# Designing a minibinder against a Flavobacterium DUF7793 protein

The target was a DUF7793 domain-containing protein from Flavobacterium.

Target sequence: MTELENEFIRFWIVDGILYSKFKREVNFDLDIIKKLIETRHAISNNVNQYWCYDVKEANEFPKECRDYADIHGQDFLFACALVINSHIQKFLFNTFLKLKKSKIPFQAFTDNEKAMEWLMEIKAKNES

Starting binder: KKKKKKKKEKKIKLAKIALEAIEYLFEENGGDINPWDLIGNEEEIEKFLKKKDKSELEELLKQ

Predicted starting complex, target first:
Amino acid sequence: MTELENEFIRFWIVDGILYSKFKREVNFDLDIIKKLIETRHAISNNVNQYWCYDVKEANEFPKECRDYADIHGQDFLFACALVINSHIQKFLFNTFLKLKKSKIPFQAFTDNEKAMEWLMEIKAKNES
Amino acid sequence: KKKKKKKKEKKIKLAKIALEAIEYLFEENGGDINPWDLIGNEEEIEKFLKKKDKSELEELLKQ
Repeated sequence: MTELENEFIRFWIVDGILYSKFKREVNFDLDIIKKLIETRHAISNNVNQYWCYDVKEANEFPKECRDYADIHGQDFLFACALVINSHIQKFLFNTFLKLKKSKIPFQAFTDNEKAMEWLMEIKAKNES
Repeated sequence: KKKKKKKKEKKIKLAKIALEAIEYLFEENGGDINPWDLIGNEEEIEKFLKKKDKSELEELLKQ
């Protein structure tokens, strides 16, 4: 399975990288974050993935959803590149992860191509 | 030598701002934060950044 979607997000796999794109602007609640994680696990078929996660269409992301993502959002991942609009948020996110290590390589970007390059570097290093 | 000192001062300034913002969010969230709190808590981060020169910070980060 190389493509799967639900009501609000599409996932697809190209060259061993898992991509996602929100179908419209999203205000998160627990139902949405749970369904996102379920759909990602389904296309992954419980095999670890290199995920390019573009969240530019996410508007509201409440604390309960942030906590859920922190606890349940990293299963079946080798690495995750988070693509956002804000240089300040990128800096703060990446600084926090230097202070508190994540389970997997995890880094924010404001440029989709740099996110993809970073994931491909990790994939190449892991598979060599 | 002068270029290296200016780059080091820039890194220290950015690190200090980041640590202050993280500490601010830590206190505002009852001492329980995770990396998503830096993304999904934009209004509180913006409120904190009003006490800094936000445009200067953005210019520093673009380099």

All structures and binding effects described here are computed predictions that await experimental testing.

## Round 1: I45V

The change I45V shortened a side chain in the binder's second helix that lay against target L92. Predicted binding was preserved, and the starting design remained the incumbent, the best design so far. Valine only grazed L92, and binder I39 lost contact with target L82, suggesting that neither contact was decisive.

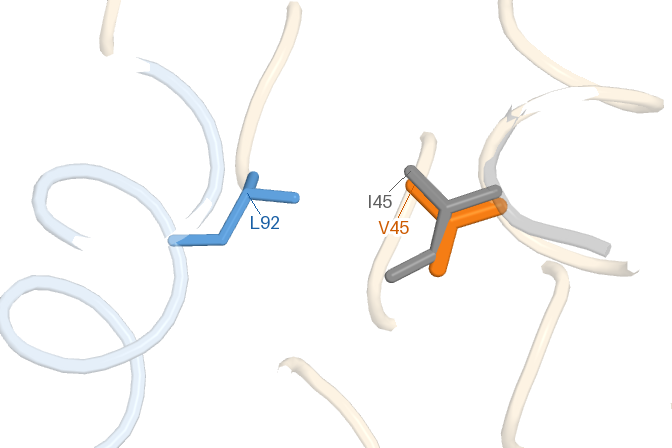
Binder change I45V beside target L92, with the old side chain gray, the new one orange and target residues blue. Here and below, any dashes link polar atoms that lie close in one sampled model; the text goes by what most predictions agree on, which may be fewer bonds.

## Round 2: A21E and W36Y

Binder A21, in the first helix, touched target L92, while W36, in the second, nestled among target Y53, F61, R66, A69, D70, L82 and F106. Together, A21E and W36Y were predicted to destabilize the complex severely. No reliable binding arrangement emerged. A charge beside leucine or a smaller ring in the pocket could each have been responsible.

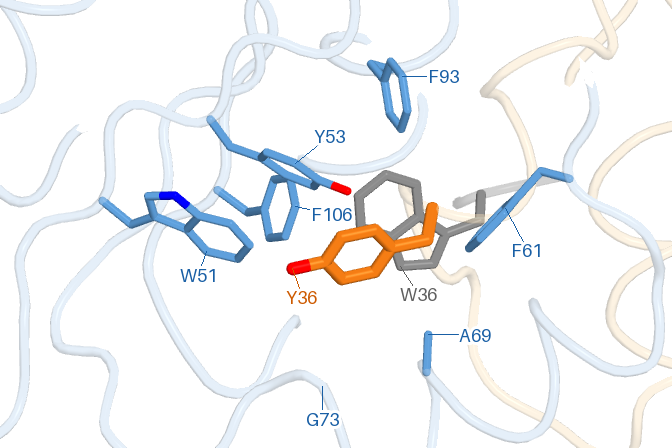
W36Y with target residues including Y53, F61 and F106.

## Round 3: N34M and W36V

Binder loop residue N34 hydrogen-bonded to target D67 and touched D70, near the pocket holding W36. The N34M/W36V variant was predicted to bind far less strongly than the incumbent and could not be placed with confidence. Methionine cannot reproduce asparagine's hydrogen bonding, and valine is much smaller than tryptophan; either loss might have mattered.

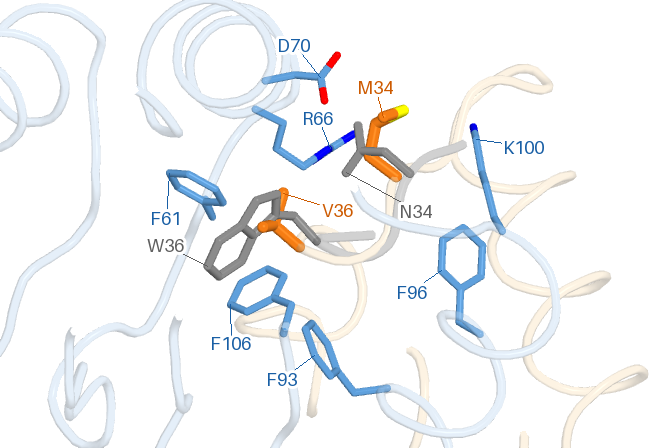
W36V and N34M with target residues including F61, R66 and D70.

## Round 4: I33L

Binder loop residue I33 rested against target F96. I33L was a predicted gain for binding and became the incumbent. Leucine kept the F96 contact, and binder I39 gained one with target I84. Moving the side-chain branch away from the backbone may have let the loop settle more comfortably.

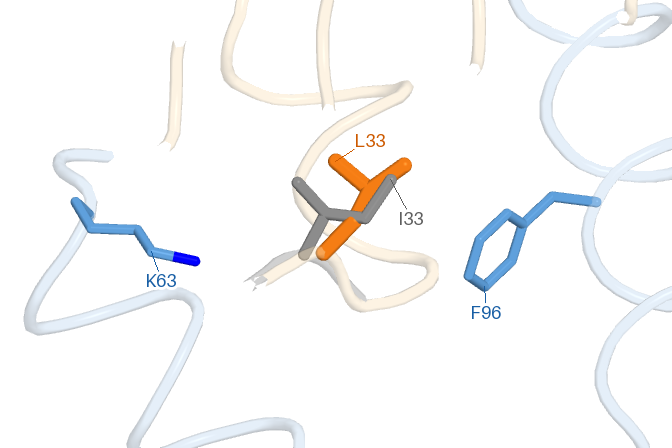
I33L with target K63 and F96.

## Round 5: L38K and G40A

In the binder's second helix, L38 contacted target L92, F93 and F96, and the G40 backbone hydrogen-bonded to target R66. With L38K and G40A, predicted binding was greatly diminished. The variant had no dependable modelled position. Burying lysine's charge in a hydrophobic patch was a plausible cause, although the pair could not be separated.

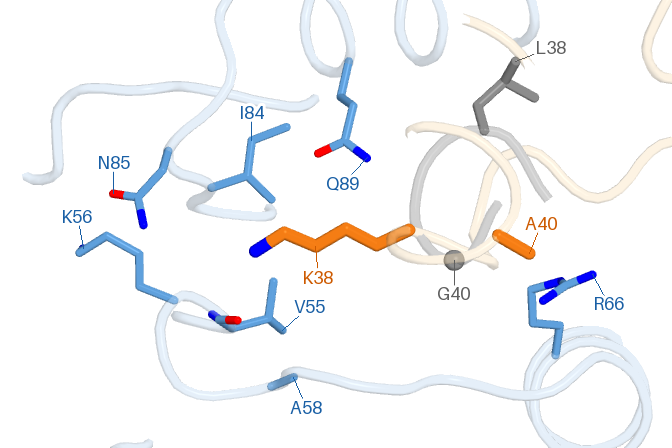
L38K and G40A laid onto the earlier design's pose, with target residues including R66, I84 and Q89.

## Round 6: L19I and L57Y

Binder L19, in the first helix, met target L99, and L57, in the third, met target I88. L19I with L57Y was predicted to stabilize the complex, and both were carried forward.

Isoleucine only brushed target T95 and L99, while tyrosine stayed against I88. New binder contacts joined I39 to target Q89, L60 to F91, and Q63 to K90 through a backbone hydrogen bond. Binder L38 lost target F93, E58 lost I88, and G40 lost its bond to R66. The benefit may have come from this wider rearrangement, and neither change could be credited alone.

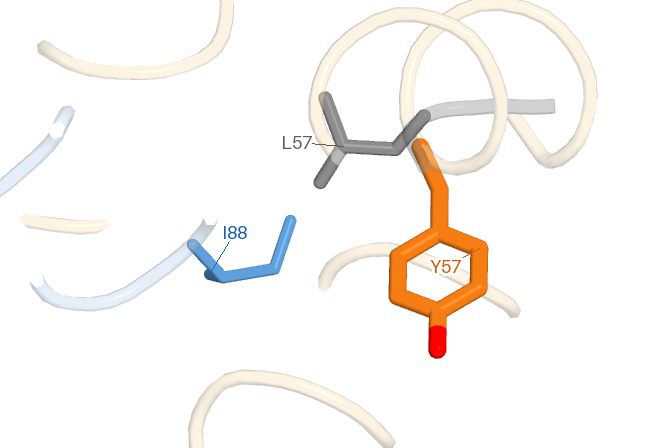
L57Y beside target I88.

## Round 7: D37R and E46D

In the binder's second helix, D37 formed salt bridges with target K63 and R66, despite lying near the like-charged D67; E46 scarcely reached target I88. The D37R/E46D variant was predicted to bind much less strongly than the incumbent. No trustworthy complex was obtained. Arginine probably turned attraction to K63 and R66 into repulsion, though E46D may have contributed.

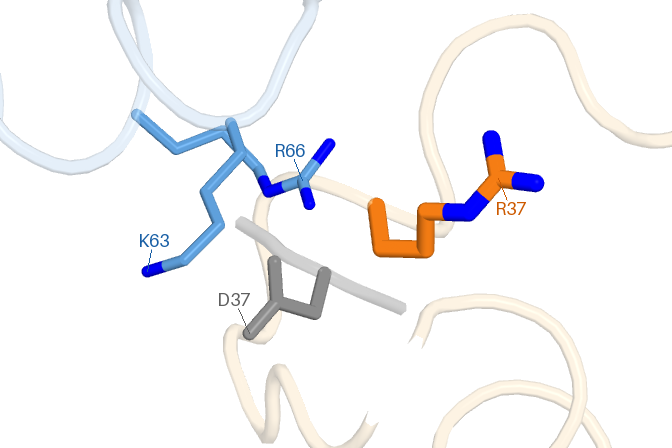
D37R with target K63 and R66.

## Round 8: L14M and D37G

Binder L14, in the first helix, lay against target F91, and D37 paired with target K63 and R66. L14M with D37G was a large predicted loss for binding.

Methionine retained F91, but glycine barely reached R66. Binder D32 took up a salt bridge with K63 and new hydrogen bonds appeared, while binder I39 and E42 lost their hold on target Q89. These substitutes apparently could not make up for the aspartate, although L14M remained a possible cause.

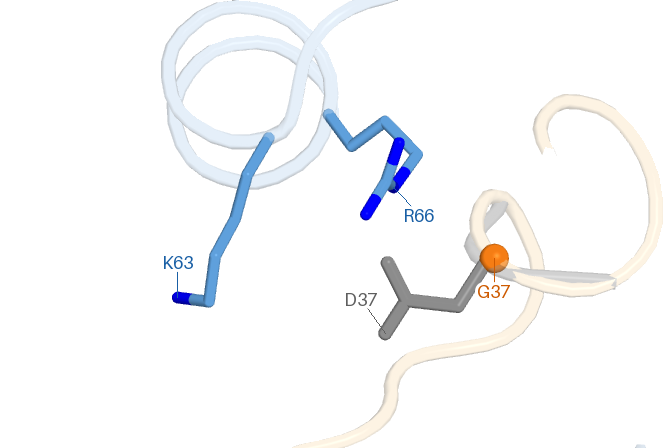
D37G with target K63 and R66.

## Round 9: L38I and G40A

In the incumbent, L38 contacted target L92 and F96, while G40 only skimmed target F61 and R66. With L38I and G40A, predicted binding was enhanced, and this variant became the incumbent.

Isoleucine added target F93 to its contacts, alanine settled against R66, and binder A18 gained target L92. Both changes plausibly improved hydrophobic fit, and alanine also favors helices. Because G40A was accommodated here, L38K became the likelier culprit in round 5.

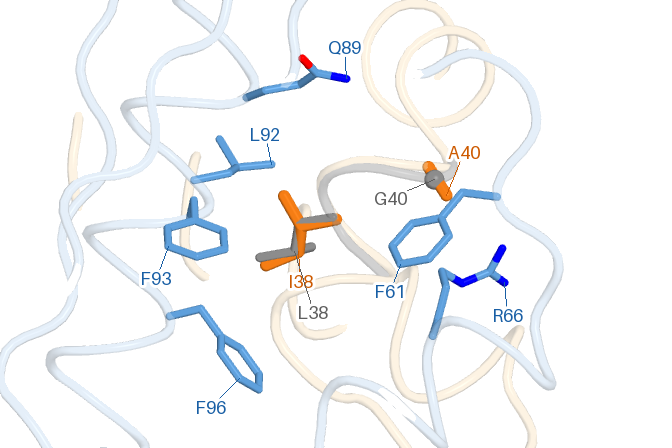
L38I and G40A with target residues including R66, L92, F93 and F96.

## Round 10: L49M and L61A

Binder L49, in the second helix, and L61, in the third, both touched target I88. L49M with L61A was predicted to destabilize the complex markedly. Alanine still touched I88, but methionine shifted to target L92. Binder A18 lost L92, I38 lost target F93, and the Q63 backbone bond moved from target K90 to H87. The enclosure around I88 had probably loosened.

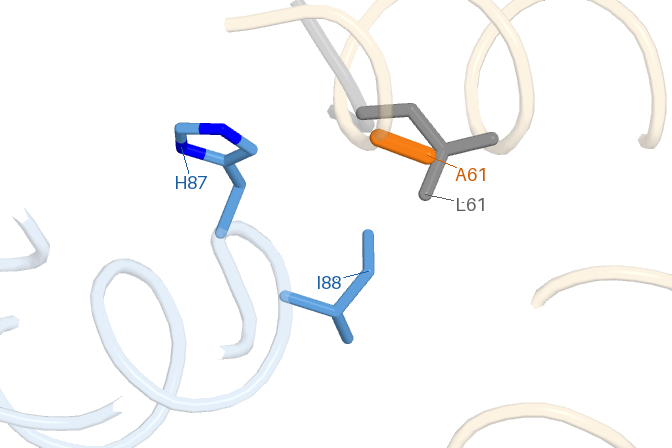
L61A with target H87 and I88.

## Round 11: L49M

L49M was next made alone, replacing the binder leucine that touched target I88. The variant was predicted to bind far less strongly than the incumbent. Methionine left I88 and only grazed target L92; binder A18 lost target L92 and T95, and Q63 lost its bond to K90. This change alone sufficed for a large loss, suggesting that leucine's branched shape mattered beyond its hydrophobicity.

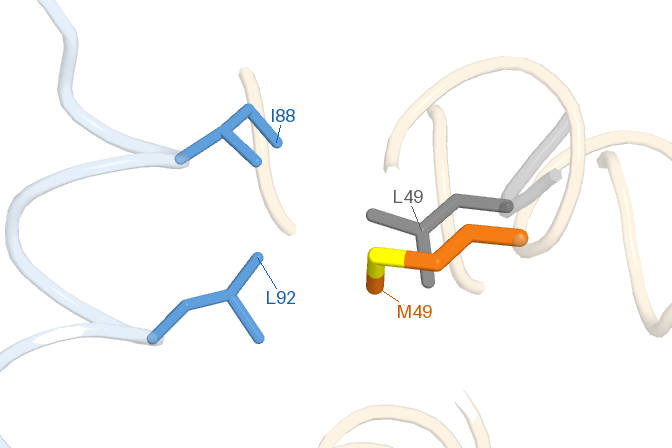
L49M with target I88 and L92.

## Round 12: P35K and D53N

Binder P35, at the start of the second helix, sat against target F93, F96 and L97; loop residue D53 had no lasting target contact. P35K with D53N was a heavy predicted loss for binding. The modelled placement was unreliable. Exchanging a rigid, nonpolar ring for a flexible, charged chain seemed the likelier cause.

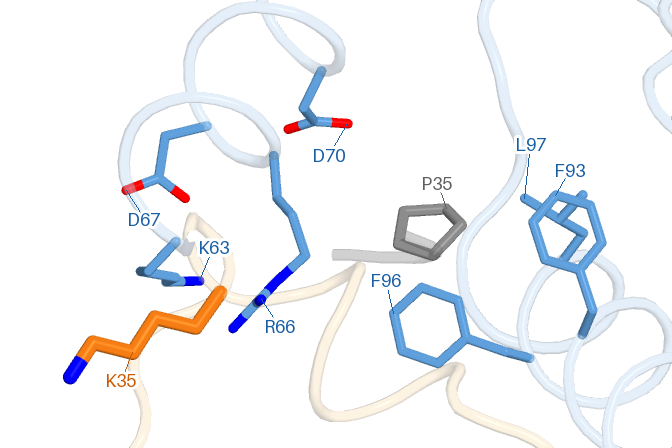
P35K laid onto the earlier design's pose, with target residues including F93, F96 and L97.

## Round 13: P35K and K62S

P35K was then paired with K62S, at a third-helix binder position with no steady target contact. Predicted binding was diminished, though less drastically than in round 12.

Lysine kept proline's hydrophobic partners, reached target F106, and formed a salt bridge with D70 and a hydrogen bond to Q74. Serine stayed clear of the target, while binder A18 lost target L92, and L49 and L60 lost I88. The local gains apparently did not offset poorer packing elsewhere.

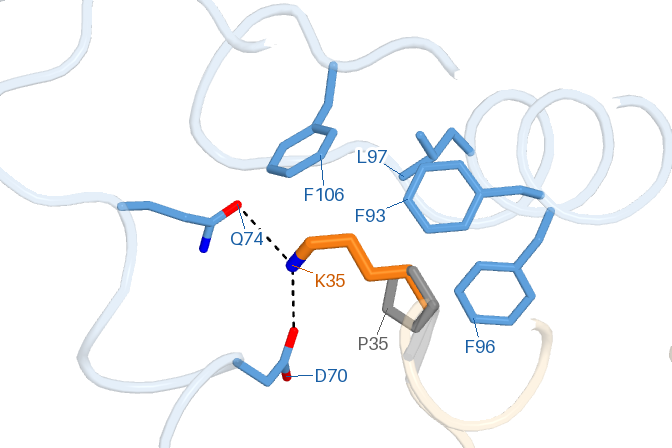
P35K with target D70, Q74, F93, F96, L97 and F106.

## Round 14: L14M and P35K

These changes replaced the binder residues facing target F91 (L14) and target F93, F96 and L97 (P35). The pair was predicted to destabilize the complex greatly. Methionine kept F91, but lysine made no steady contact; binder E42 lost its hydrogen bond to target Q89, and L49 lost I88. Every P35K variant had fallen behind, implicating the loss of proline, although that change was never isolated.

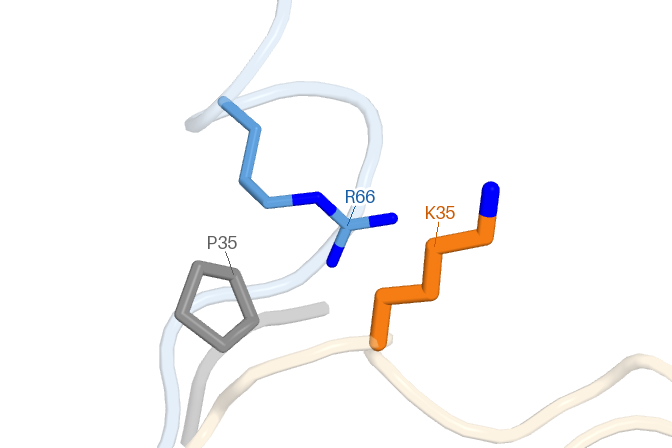
P35K near target R66, with the old binder laid onto the new pose.

## Round 15: E42K

Binder E42, in the second helix, hydrogen-bonded to target S86 and Q89. The E42K variant was predicted to bind about as strongly as the incumbent, which was retained. Lysine lay against both residues without those bonds, and binder I38 gained a backbone bond to Q89. These uncharged partners seemingly tolerated either charge.

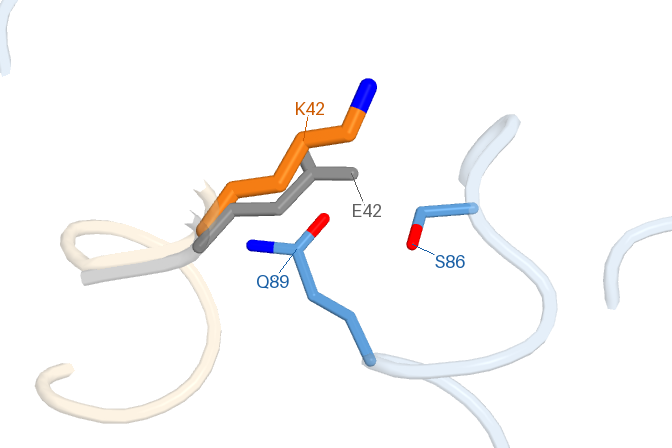
E42K with target S86 and Q89.

## Round 16: L14V and L33I

Binder L14 touched target F91, and L33 touched target F96. L14V with L33I, which restored the original loop residue, was a large predicted loss for binding. Both contacts survived, but binder L49 lost target I88, and A21 replaced A18 against target L92. Undoing round 4 probably contributed, though the contacts did not explain the size of the loss.

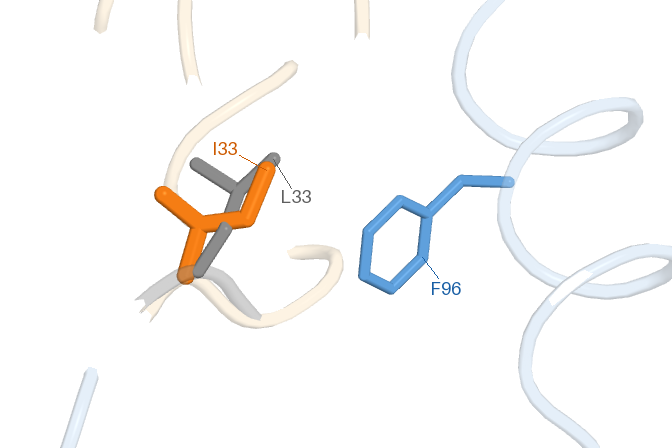
L33I beside target F96.

## Round 17: E27K and D32E

Binder E27, in the first helix, made no steady target contact, and loop residue D32 only brushed target K63. E27K with D32E left predicted binding essentially preserved, and the incumbent stood. Neither new residue engaged the target, which probably explained the tolerance, although binder D37 lost its packing against K63.

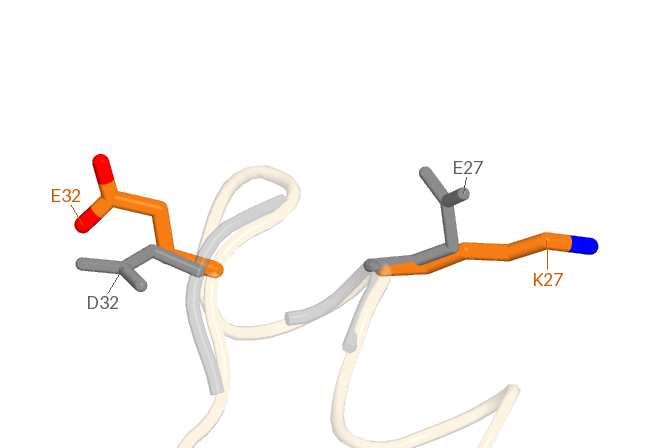
D32E and E27K, with no target residue close enough to be drawn.

## The final design and what the target favors

The best design came from round 9 and carried L19I, I33L, L38I, G40A and L57Y. It was predicted to bind far better than the start, with a confidently modelled interface.

Final binder: KKKKKKKKEKKIKLAKIAIEAIEYLFEENGGDLNPWDIIANEEEIEKFLKKKDKSEYEELLKQ

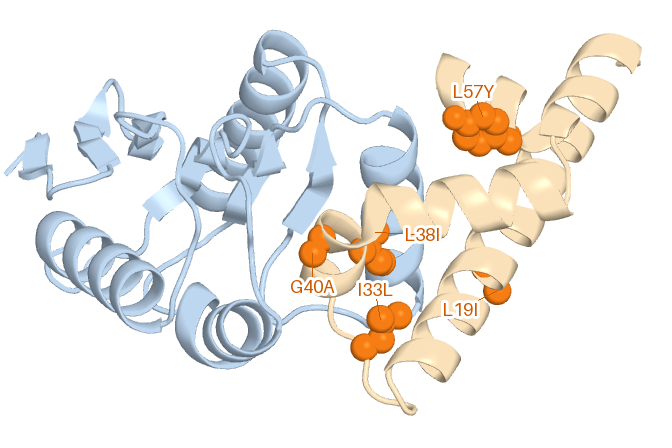
The final complex, with the target pale blue, the binder pale orange and side chains that differ from the start as orange spheres.

The predictions favored close hydrophobic packing along the target helix bearing I88, F91, L92, F93 and F96. On the binder, this meant leucine at 33, proline at 35 and isoleucine at 38 around F96, with L14 and A18 against F91. Binder L49, Y57, L60 and L61 enclosed target I88.

Beside that surface, the predictions favored tryptophan at binder position 36, in the pocket lined by target Y53, F61 and F106. They also favored aspartate at 37 facing target K63 and R66, asparagine at 34 bonding to D67, and a small residue at 40. Most of these preferences rested on paired changes, whereas those for leucine at 33 and 49 were isolated.

Binder positions 27, 32, 42 and 45 tolerated the changes tried. The predictions argued against methionine at 49 and, less directly, against shrinking W36, removing the negative charge at 37, or putting lysine at 35 or 38.